# Tuning a nanobody against a ciliate glutaredoxin

The surface this nanobody covers is a patchwork of loops and helices, with exposed aromatic rings around a cysteine motif and charged side chains on either side. It belongs to a glutaredoxin domain-containing protein from Euplotes crassus. All structures and outcomes here are computed predictions, not measurements.

Target sequence: MGCTFSQDSSGSPSKGMMKSSVDELIDTNPVMIFSKSYCPFCNKAKQLLSKLNVRYKSIELDQVREGTRMQSLLRAKSGQSTVPNIYINKQHIGGSDDLERKFHTKELHALLDQAGVSHS

Starting nanobody: QVQLQESGGGLEQPGGSLRLSCATSGVGSNLYAIGWYRQAPGKQRELVATFFSGDRIKYADFVEGRFTISRDNAKNTVYLQMNGLRPEDTAVYYCHAFVKVPGRSSYADYWGQGTQVTVSS

A model of the two together, with the target as the first chain:
Amino acid sequence: MGCTFSQDSSGSPSKGMMKSSVDELIDTNPVMIFSKSYCPFCNKAKQLLSKLNVRYKSIELDQVREGTRMQSLLRAKSGQSTVPNIYINKQHIGGSDDLERKFHTKELHALLDQAGVSHS
Amino acid sequence: QVQLQESGGGLEQPGGSLRLSCATSGVGSNLYAIGWYRQAPGKQRELVATFFSGDRIKYADFVEGRFTISRDNAKNTVYLQMNGLRPEDTAVYYCHAFVKVPGRSSYADYWGQGTQVTVSS
Repeated sequence: MGCTFSQDSSGSPSKGMMKSSVDELIDTNPVMIFSKSYCPFCNKAKQLLSKLNVRYKSIELDQVREGTRMQSLLRAKSGQSTVPNIYINKQHIGGSDDLERKFHTKELHALLDQAGVSHS
Repeated sequence: QVQLQESGGGLEQPGGSLRLSCATSGVGSNLYAIGWYRQAPGKQRELVATFFSGDRIKYADFVEGRFTISRDNAKNTVYLQMNGLRPEDTAVYYCHAFVKVPGRSSYADYWGQGTQVTVSS
């Protein structure tokens, strides 16, 4: 019989934590940018990846219903409360300056290769 | 250090008006955006109105011309004039600043303590 309880996940036999939407985005997207649509450095990070022909996923935290909650989860996960917040191959890269630094040292190319991500 | 202090909340009748103030300090030349968000019980914070660098202003669609954001740079104060208040405007209103982190290519969010606006039904 189909009774809908909004809290039937409480007391679940599973002891593991459910994946958050942040974890899911990071796990399923080899290059992931947590962004805000009006943020100049977020746009700068996107432009660098586009210049390298890197396919990335971005989510605009100011434009999604759970954006504030996602930003809190990102702080708990990465220690970073700022945007952009960038992940490559599930590894926390940091902000736009961290991405730029890895580009200039060729470390970014190595990370993208390890992730199986096509780039220029 | 960035500090934001809201004031001007209170109880109003439908159709009434309130003016919120946000005194700011510590933002300096790194301020990219300053404005207002609100949070009703059980809901997430949502944008109300904000100034961006370059003289841009954004209002949420639900404002429908009823609220006006303004600022007085000599007093380091941002205002939200709220007219035509409705019961659904009942929320805690937060001042928000979006500030470049010195020495980094990133931005941080800063929030005030909030001021309660209640519109009776």

Nanobody residues are numbered sequentially along the chain, without an antibody numbering scheme. Each step tries a mutation on the baseline, meaning the best design so far.

## 1. Ser105Pro

With Ser105Pro, the predicted interface is far less stable. In the nanobody's CDR3 loop, Ser105 rests against the target's Phe41, Ser96 and Asp97, and its backbone hydrogen-bonds to the last two. The proline variant cannot be placed reliably on the target. Proline has no amide hydrogen and restricts the backbone, so it probably disrupts this close pairing.

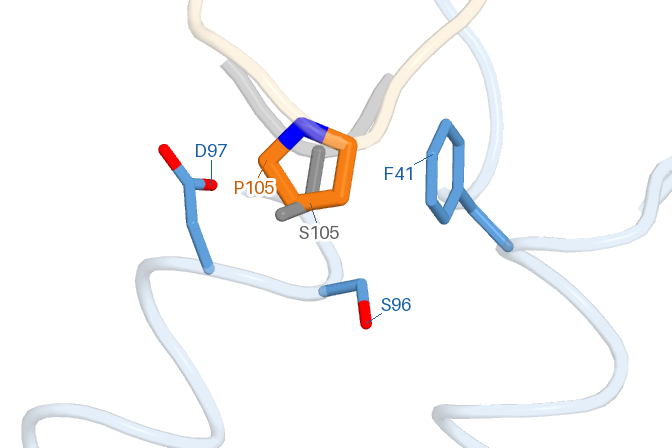
Ser105Pro beside target Phe41, Ser96 and Asp97, with the old side chain in gray, the new one in orange and target residues in blue. Dashes in these pictures mark polar contacts in a single prediction; a bond that most other predictions lack is treated as absent in the text.

## 2. Ser105Met

Ser105Met brings a predicted gain in affinity. Methionine keeps serine's packing partners and reaches further, to the target's Lys44 and Glu100. The backbone hydrogen bond to Asp97 survives, although the one to Ser96 drops out. A long, flexible side chain seems to cover surface that serine leaves bare. Met105 joins the baseline.

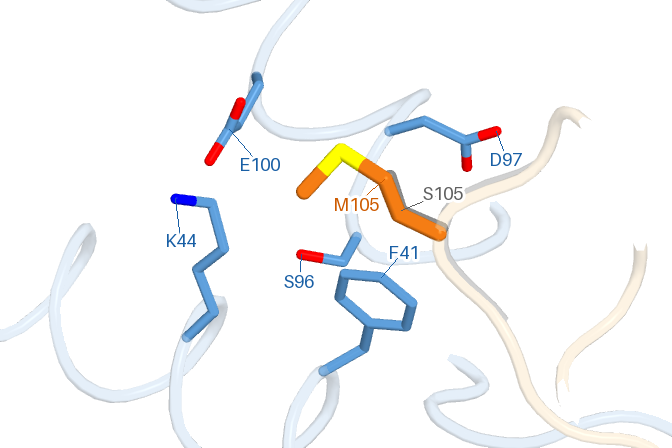
Ser105Met with target Phe41, Lys44, Ser96, Asp97 and Glu100.

## 3. Asp109Asn

Against the baseline, Asp109Asn is a large loss in modelled binding. Asp109, late in CDR3, forms a salt bridge with the target's Lys36 and a hydrogen bond with Gln71. Asparagine has nearly the same shape but no charge, and the variant finds no dependable binding position. Losing the salt bridge is a likely contributor.

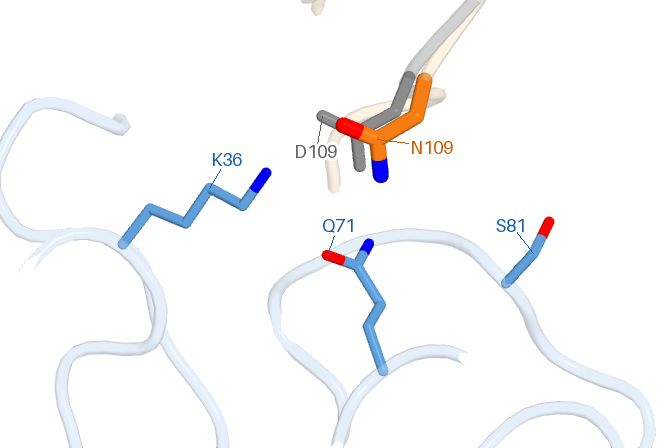
Asp109Asn, laid onto the earlier design's pose, near target Lys36, Gln71 and Ser81.

## 4. Ala108Asn

Ala108Asn leaves the modelled interface much less stable. CDR3's Ala108 only grazes the target's Thr82. Asparagine packs against that residue and hydrogen-bonds to Ser81, while the nanobody's Ser106 also settles onto Thr82. These added contacts do not explain the loss, a reminder that more contacts need not mean a better design.

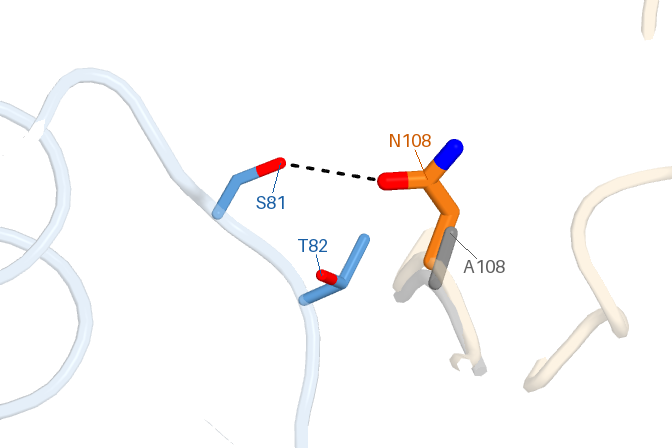
Ala108Asn next to target Ser81 and Thr82.

## 5. Asp109Ser

For Asp109Ser, the prediction is a steep drop in affinity. Serine is neutral and shorter than aspartate, so it cannot reproduce the salt bridge to the target's Lys36 and may fall short of Gln71. As with asparagine, the nanobody's placement becomes uncertain. Polarity alone appears insufficient here.

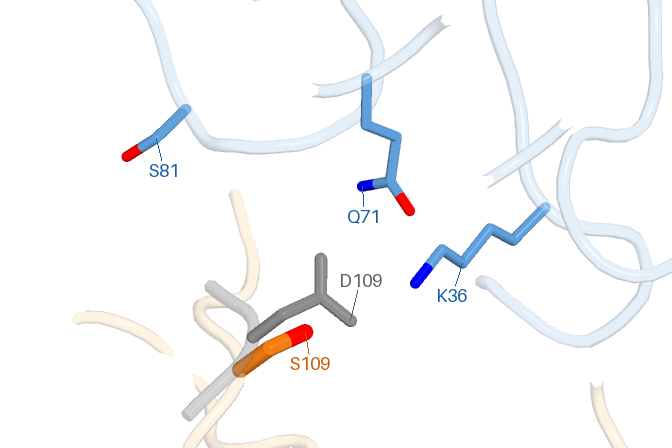
Asp109Ser near target Lys36, Gln71 and Ser81.

## 6. Phe52Arg

Phe52Arg comes out ahead of the baseline in predicted binding. This CDR2 position packs against the target's Tyr38 both before and after, so the contacts alone do not account for the gain. Arginine's flat, charged tip can lie against an aromatic ring, and it may also benefit from the target's acidic Asp62 nearby. Arg52 is carried forward.

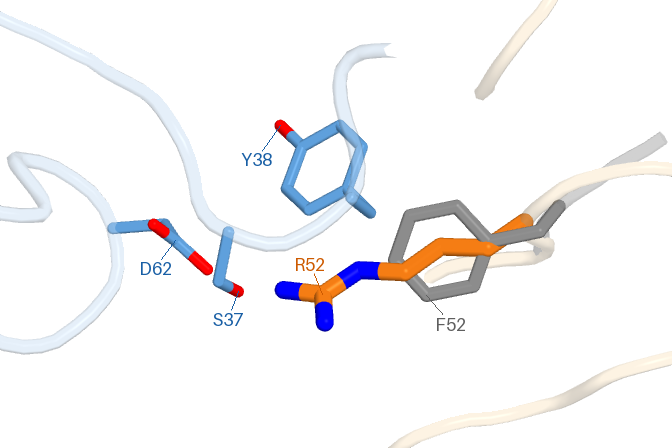
Phe52Arg with target Ser37, Tyr38 and Asp62.

## 7. Lys100Arg

After Lys100Arg, the predicted interface is about as stable as before. Either side chain at this CDR3 position leans on the target's Phe41. Both are long and positively charged, which probably makes them interchangeable against the ring. The baseline keeps Lys100.

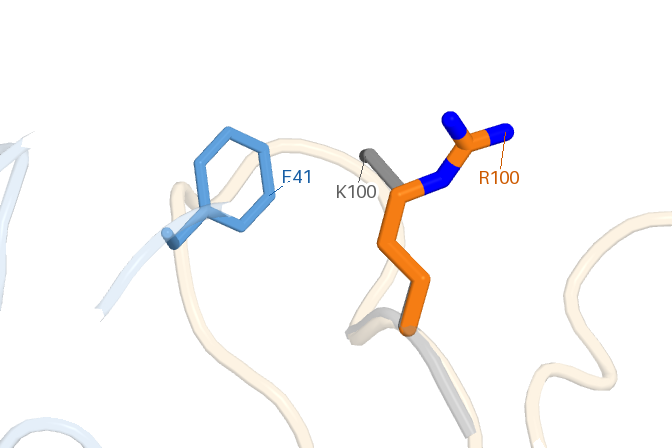
Lys100Arg against target Phe41.

## 8. Ser106Met

Affinity is expected to rise with Ser106Met. In CDR3, Ser106 only brushes the target's Phe41, Thr82 and Val83, whereas methionine packs properly against Thr82. Next door, the nanobody's Met105 regains the backbone hydrogen bond to the target's Ser96. The benefit may come from both the side chain's packing and a better-seated loop. The baseline now includes Met106.

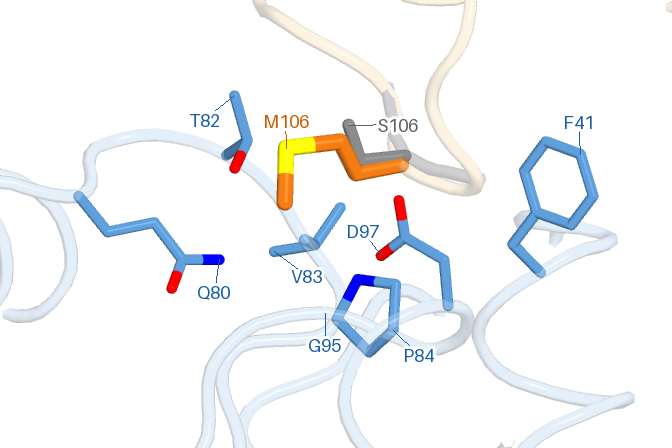
Ser106Met among target residues including Phe41, Thr82 and Val83.

## 9. Phe98Leu

Set beside the baseline, Phe98Leu is a heavy loss in computed binding. The ring of CDR3's Phe98 sits against the target's Lys36, Tyr38, Cys39 and Val83. Leucine keeps only the contact with Tyr38. It is still hydrophobic, but apparently lacks the size and flat shape to span this site.

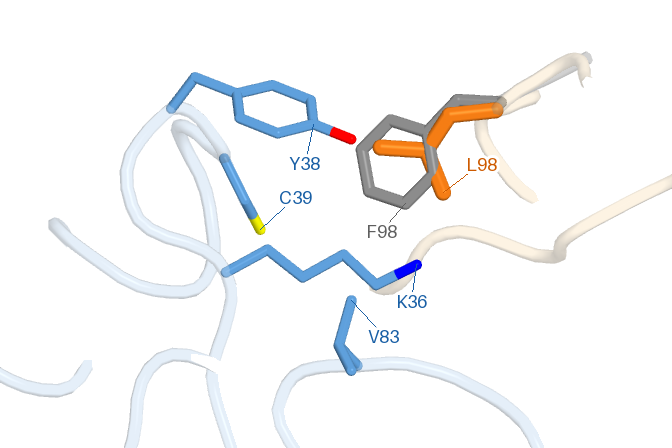
Phe98Leu with target Lys36, Tyr38, Cys39 and Val83.

## 10. Arg104Tyr

The interface with Arg104Tyr is predicted to be far less stable. Arg104, in CDR3, packs on the target's Asp97 and forms salt bridges with both Asp97 and Asp98. Tyrosine makes only glancing contact with Phe41 and Asp97. The likely cost is leaving this acidic pair without a positive partner.

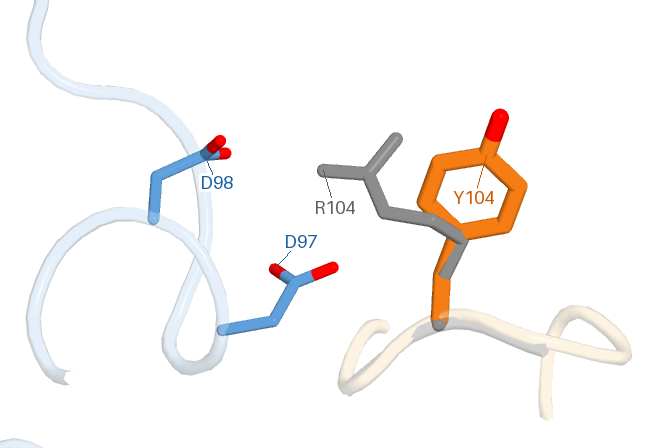
Arg104Tyr facing target Asp97 and Asp98.

## 11. Phe98Tyr

Predicted affinity falls sharply with Phe98Tyr. The ring still meets the target's Lys36, Tyr38 and Val83, but the contact with Cys39 is gone. Tyrosine adds only a hydroxyl, which gains no hydrogen bond to the target and may push the ring out of place. Together with the leucine result, this suggests a site closely fitted to phenylalanine.

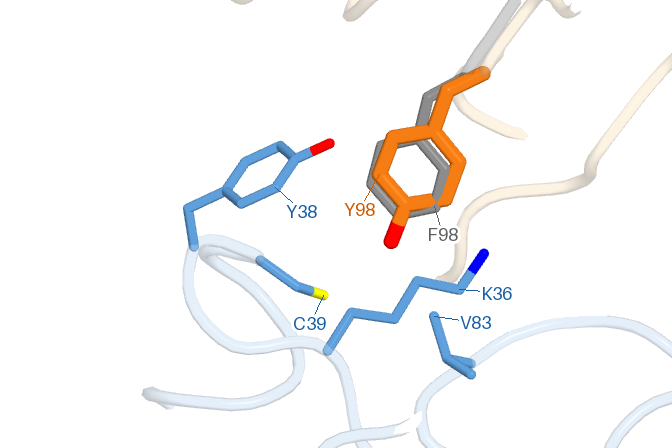
Phe98Tyr with target Lys36, Tyr38, Cys39 and Val83.

## 12. Met106Asp

Relative to the baseline, Met106Asp is a loss in predicted binding. Like methionine, aspartate packs on the target's Thr82, and it adds a hydrogen bond to that residue. The bond may not repay the cost of drawing a charged group away from water, especially with the target's Asp97 in the vicinity. Methionine stays.

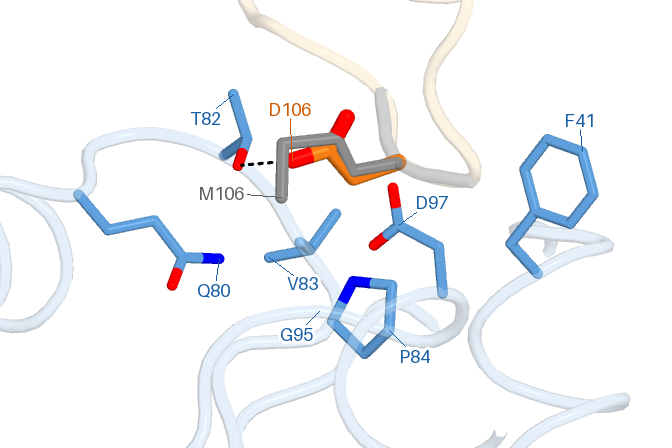
Met106Asp among target residues including Thr82, Val83 and Asp97.

## 13. Gly103Arg

Gly103Arg leaves the modelled stability of the interface roughly unchanged. Glycine at this CDR3 position hardly reaches the target's Asp97, and arginine does no better, forming no salt bridge. A complementary charge seems to offer little unless it is positioned to meet its partner. Gly103 remains.

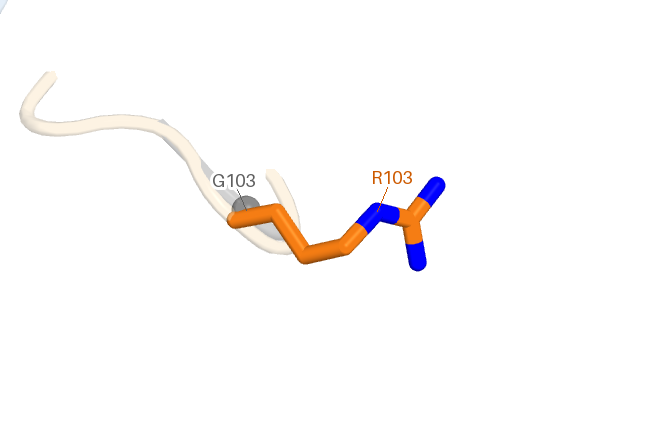
Gly103Arg, with no target residue close enough to be drawn.

## 14. Tyr32Phe

No real change in affinity is predicted for Tyr32Phe. In CDR1, Tyr32 packs on the target's Tyr38 and Pro40 and hydrogen-bonds to the backbone of Tyr38. Phenylalanine keeps the packing and loses the bond, implying that the hydroxyl contributes little overall. The baseline is unchanged.

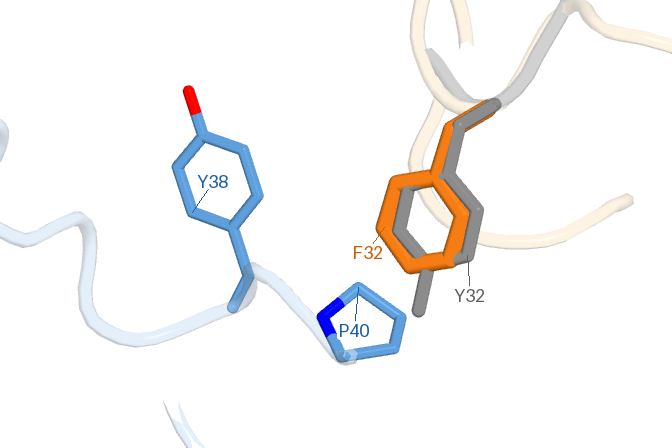
Tyr32Phe against target Tyr38 and Pro40.

## 15. Tyr32Leu

Compared with the baseline, Tyr32Leu is a gain in modelled binding. Leucine gives up the hydrogen bond too, while still packing on the target's Tyr38 and Pro40. Elsewhere on the nanobody, Ala33 now packs on Tyr38 and Arg52 forms a salt bridge with the target's Asp62. Since removing the hydroxyl alone makes little difference, the smaller side chain probably helps by letting its neighbors settle closer. Leu32 enters the baseline.

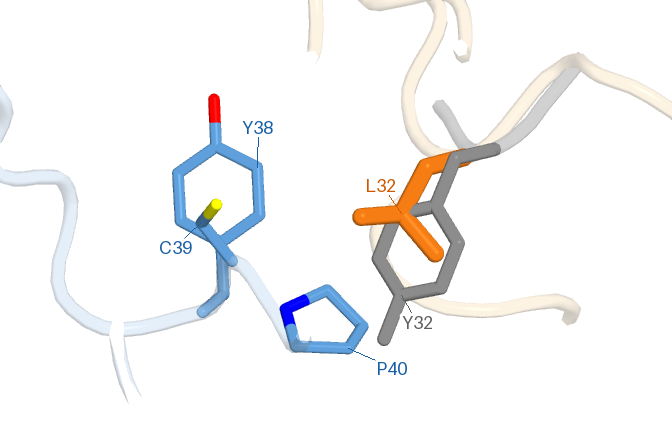
Tyr32Leu with target Tyr38, Cys39 and Pro40.

## 16. Asp109Glu

Asp109Glu makes the predicted interface much less stable. Glutamate retains both the salt bridge to the target's Lys36 and the hydrogen bond to Gln71, so the contacts offer no explanation. Its extra length may strain the loop. With asparagine and serine also faring badly, this position seems to need aspartate's reach as well as its charge.

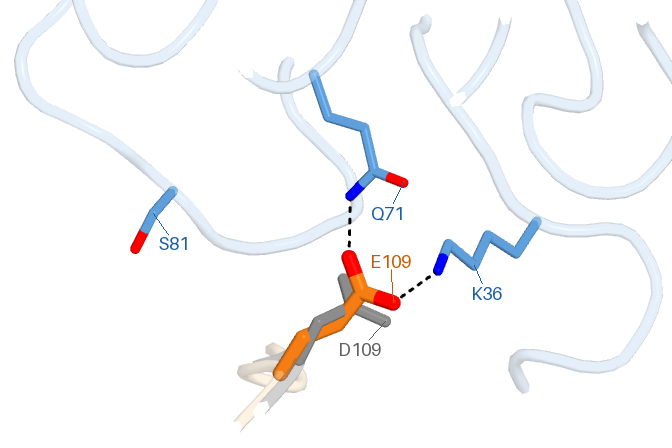
Asp109Glu near target Lys36, Gln71 and Ser81.

## The resulting design

The best design combines Tyr32Leu + Phe52Arg + Ser105Met + Ser106Met. Its predicted binding is far better than the starting nanobody's, and its interface is modelled with confidence.

Final nanobody: QVQLQESGGGLEQPGGSLRLSCATSGVGSNLLAIGWYRQAPGKQRELVATFRSGDRIKYADFVEGRFTISRDNAKNTVYLQMNGLRPEDTAVYYCHAFVKVPGRMMYADYWGQGTQVTVSS

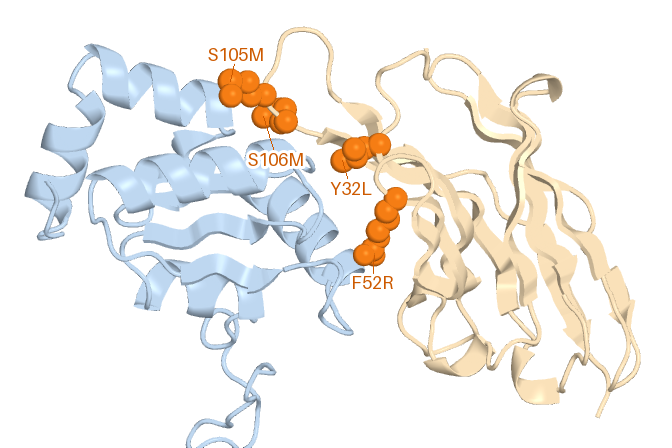
The whole final complex, with the target in pale blue, the nanobody in pale orange and the side chains that differ from the start as orange spheres.

## What this target wants from a binder

The predictions favor an interface carried mainly by CDR3. They call for phenylalanine at nanobody position 98, against the target's Lys36, Tyr38, Cys39 and Val83. On either side, they favor a short acid, Asp109, for the target's Lys36 and Gln71, and a long base, Arg104, for its Asp97 and Asp98. The nanobody's Tyr107 packs on the target's Cys39, Pro40 and Phe41 and pairs with the backbone of Val83, though no step tests it.

Predicted gains come from the surrounding positions. Flexible, nonpolar methionines suit 105, along the target's Phe41, Lys44, Ser96, Asp97 and Glu100, and 106, against its Thr82. Around the target's Tyr38, the models prefer a compact leucine at nanobody position 32 and an arginine at 52 that can reach the target's Asp62. Lysine and arginine serve about equally at 100, and arginine adds nothing evident at 103.

The predictions argue against proline at 105, aspartate at 106, asparagine at 108 and giving up the arginine at 104. They also warn against seemingly conservative swaps at 98 and 109, where even an extra hydroxyl or methylene brings a large computed loss.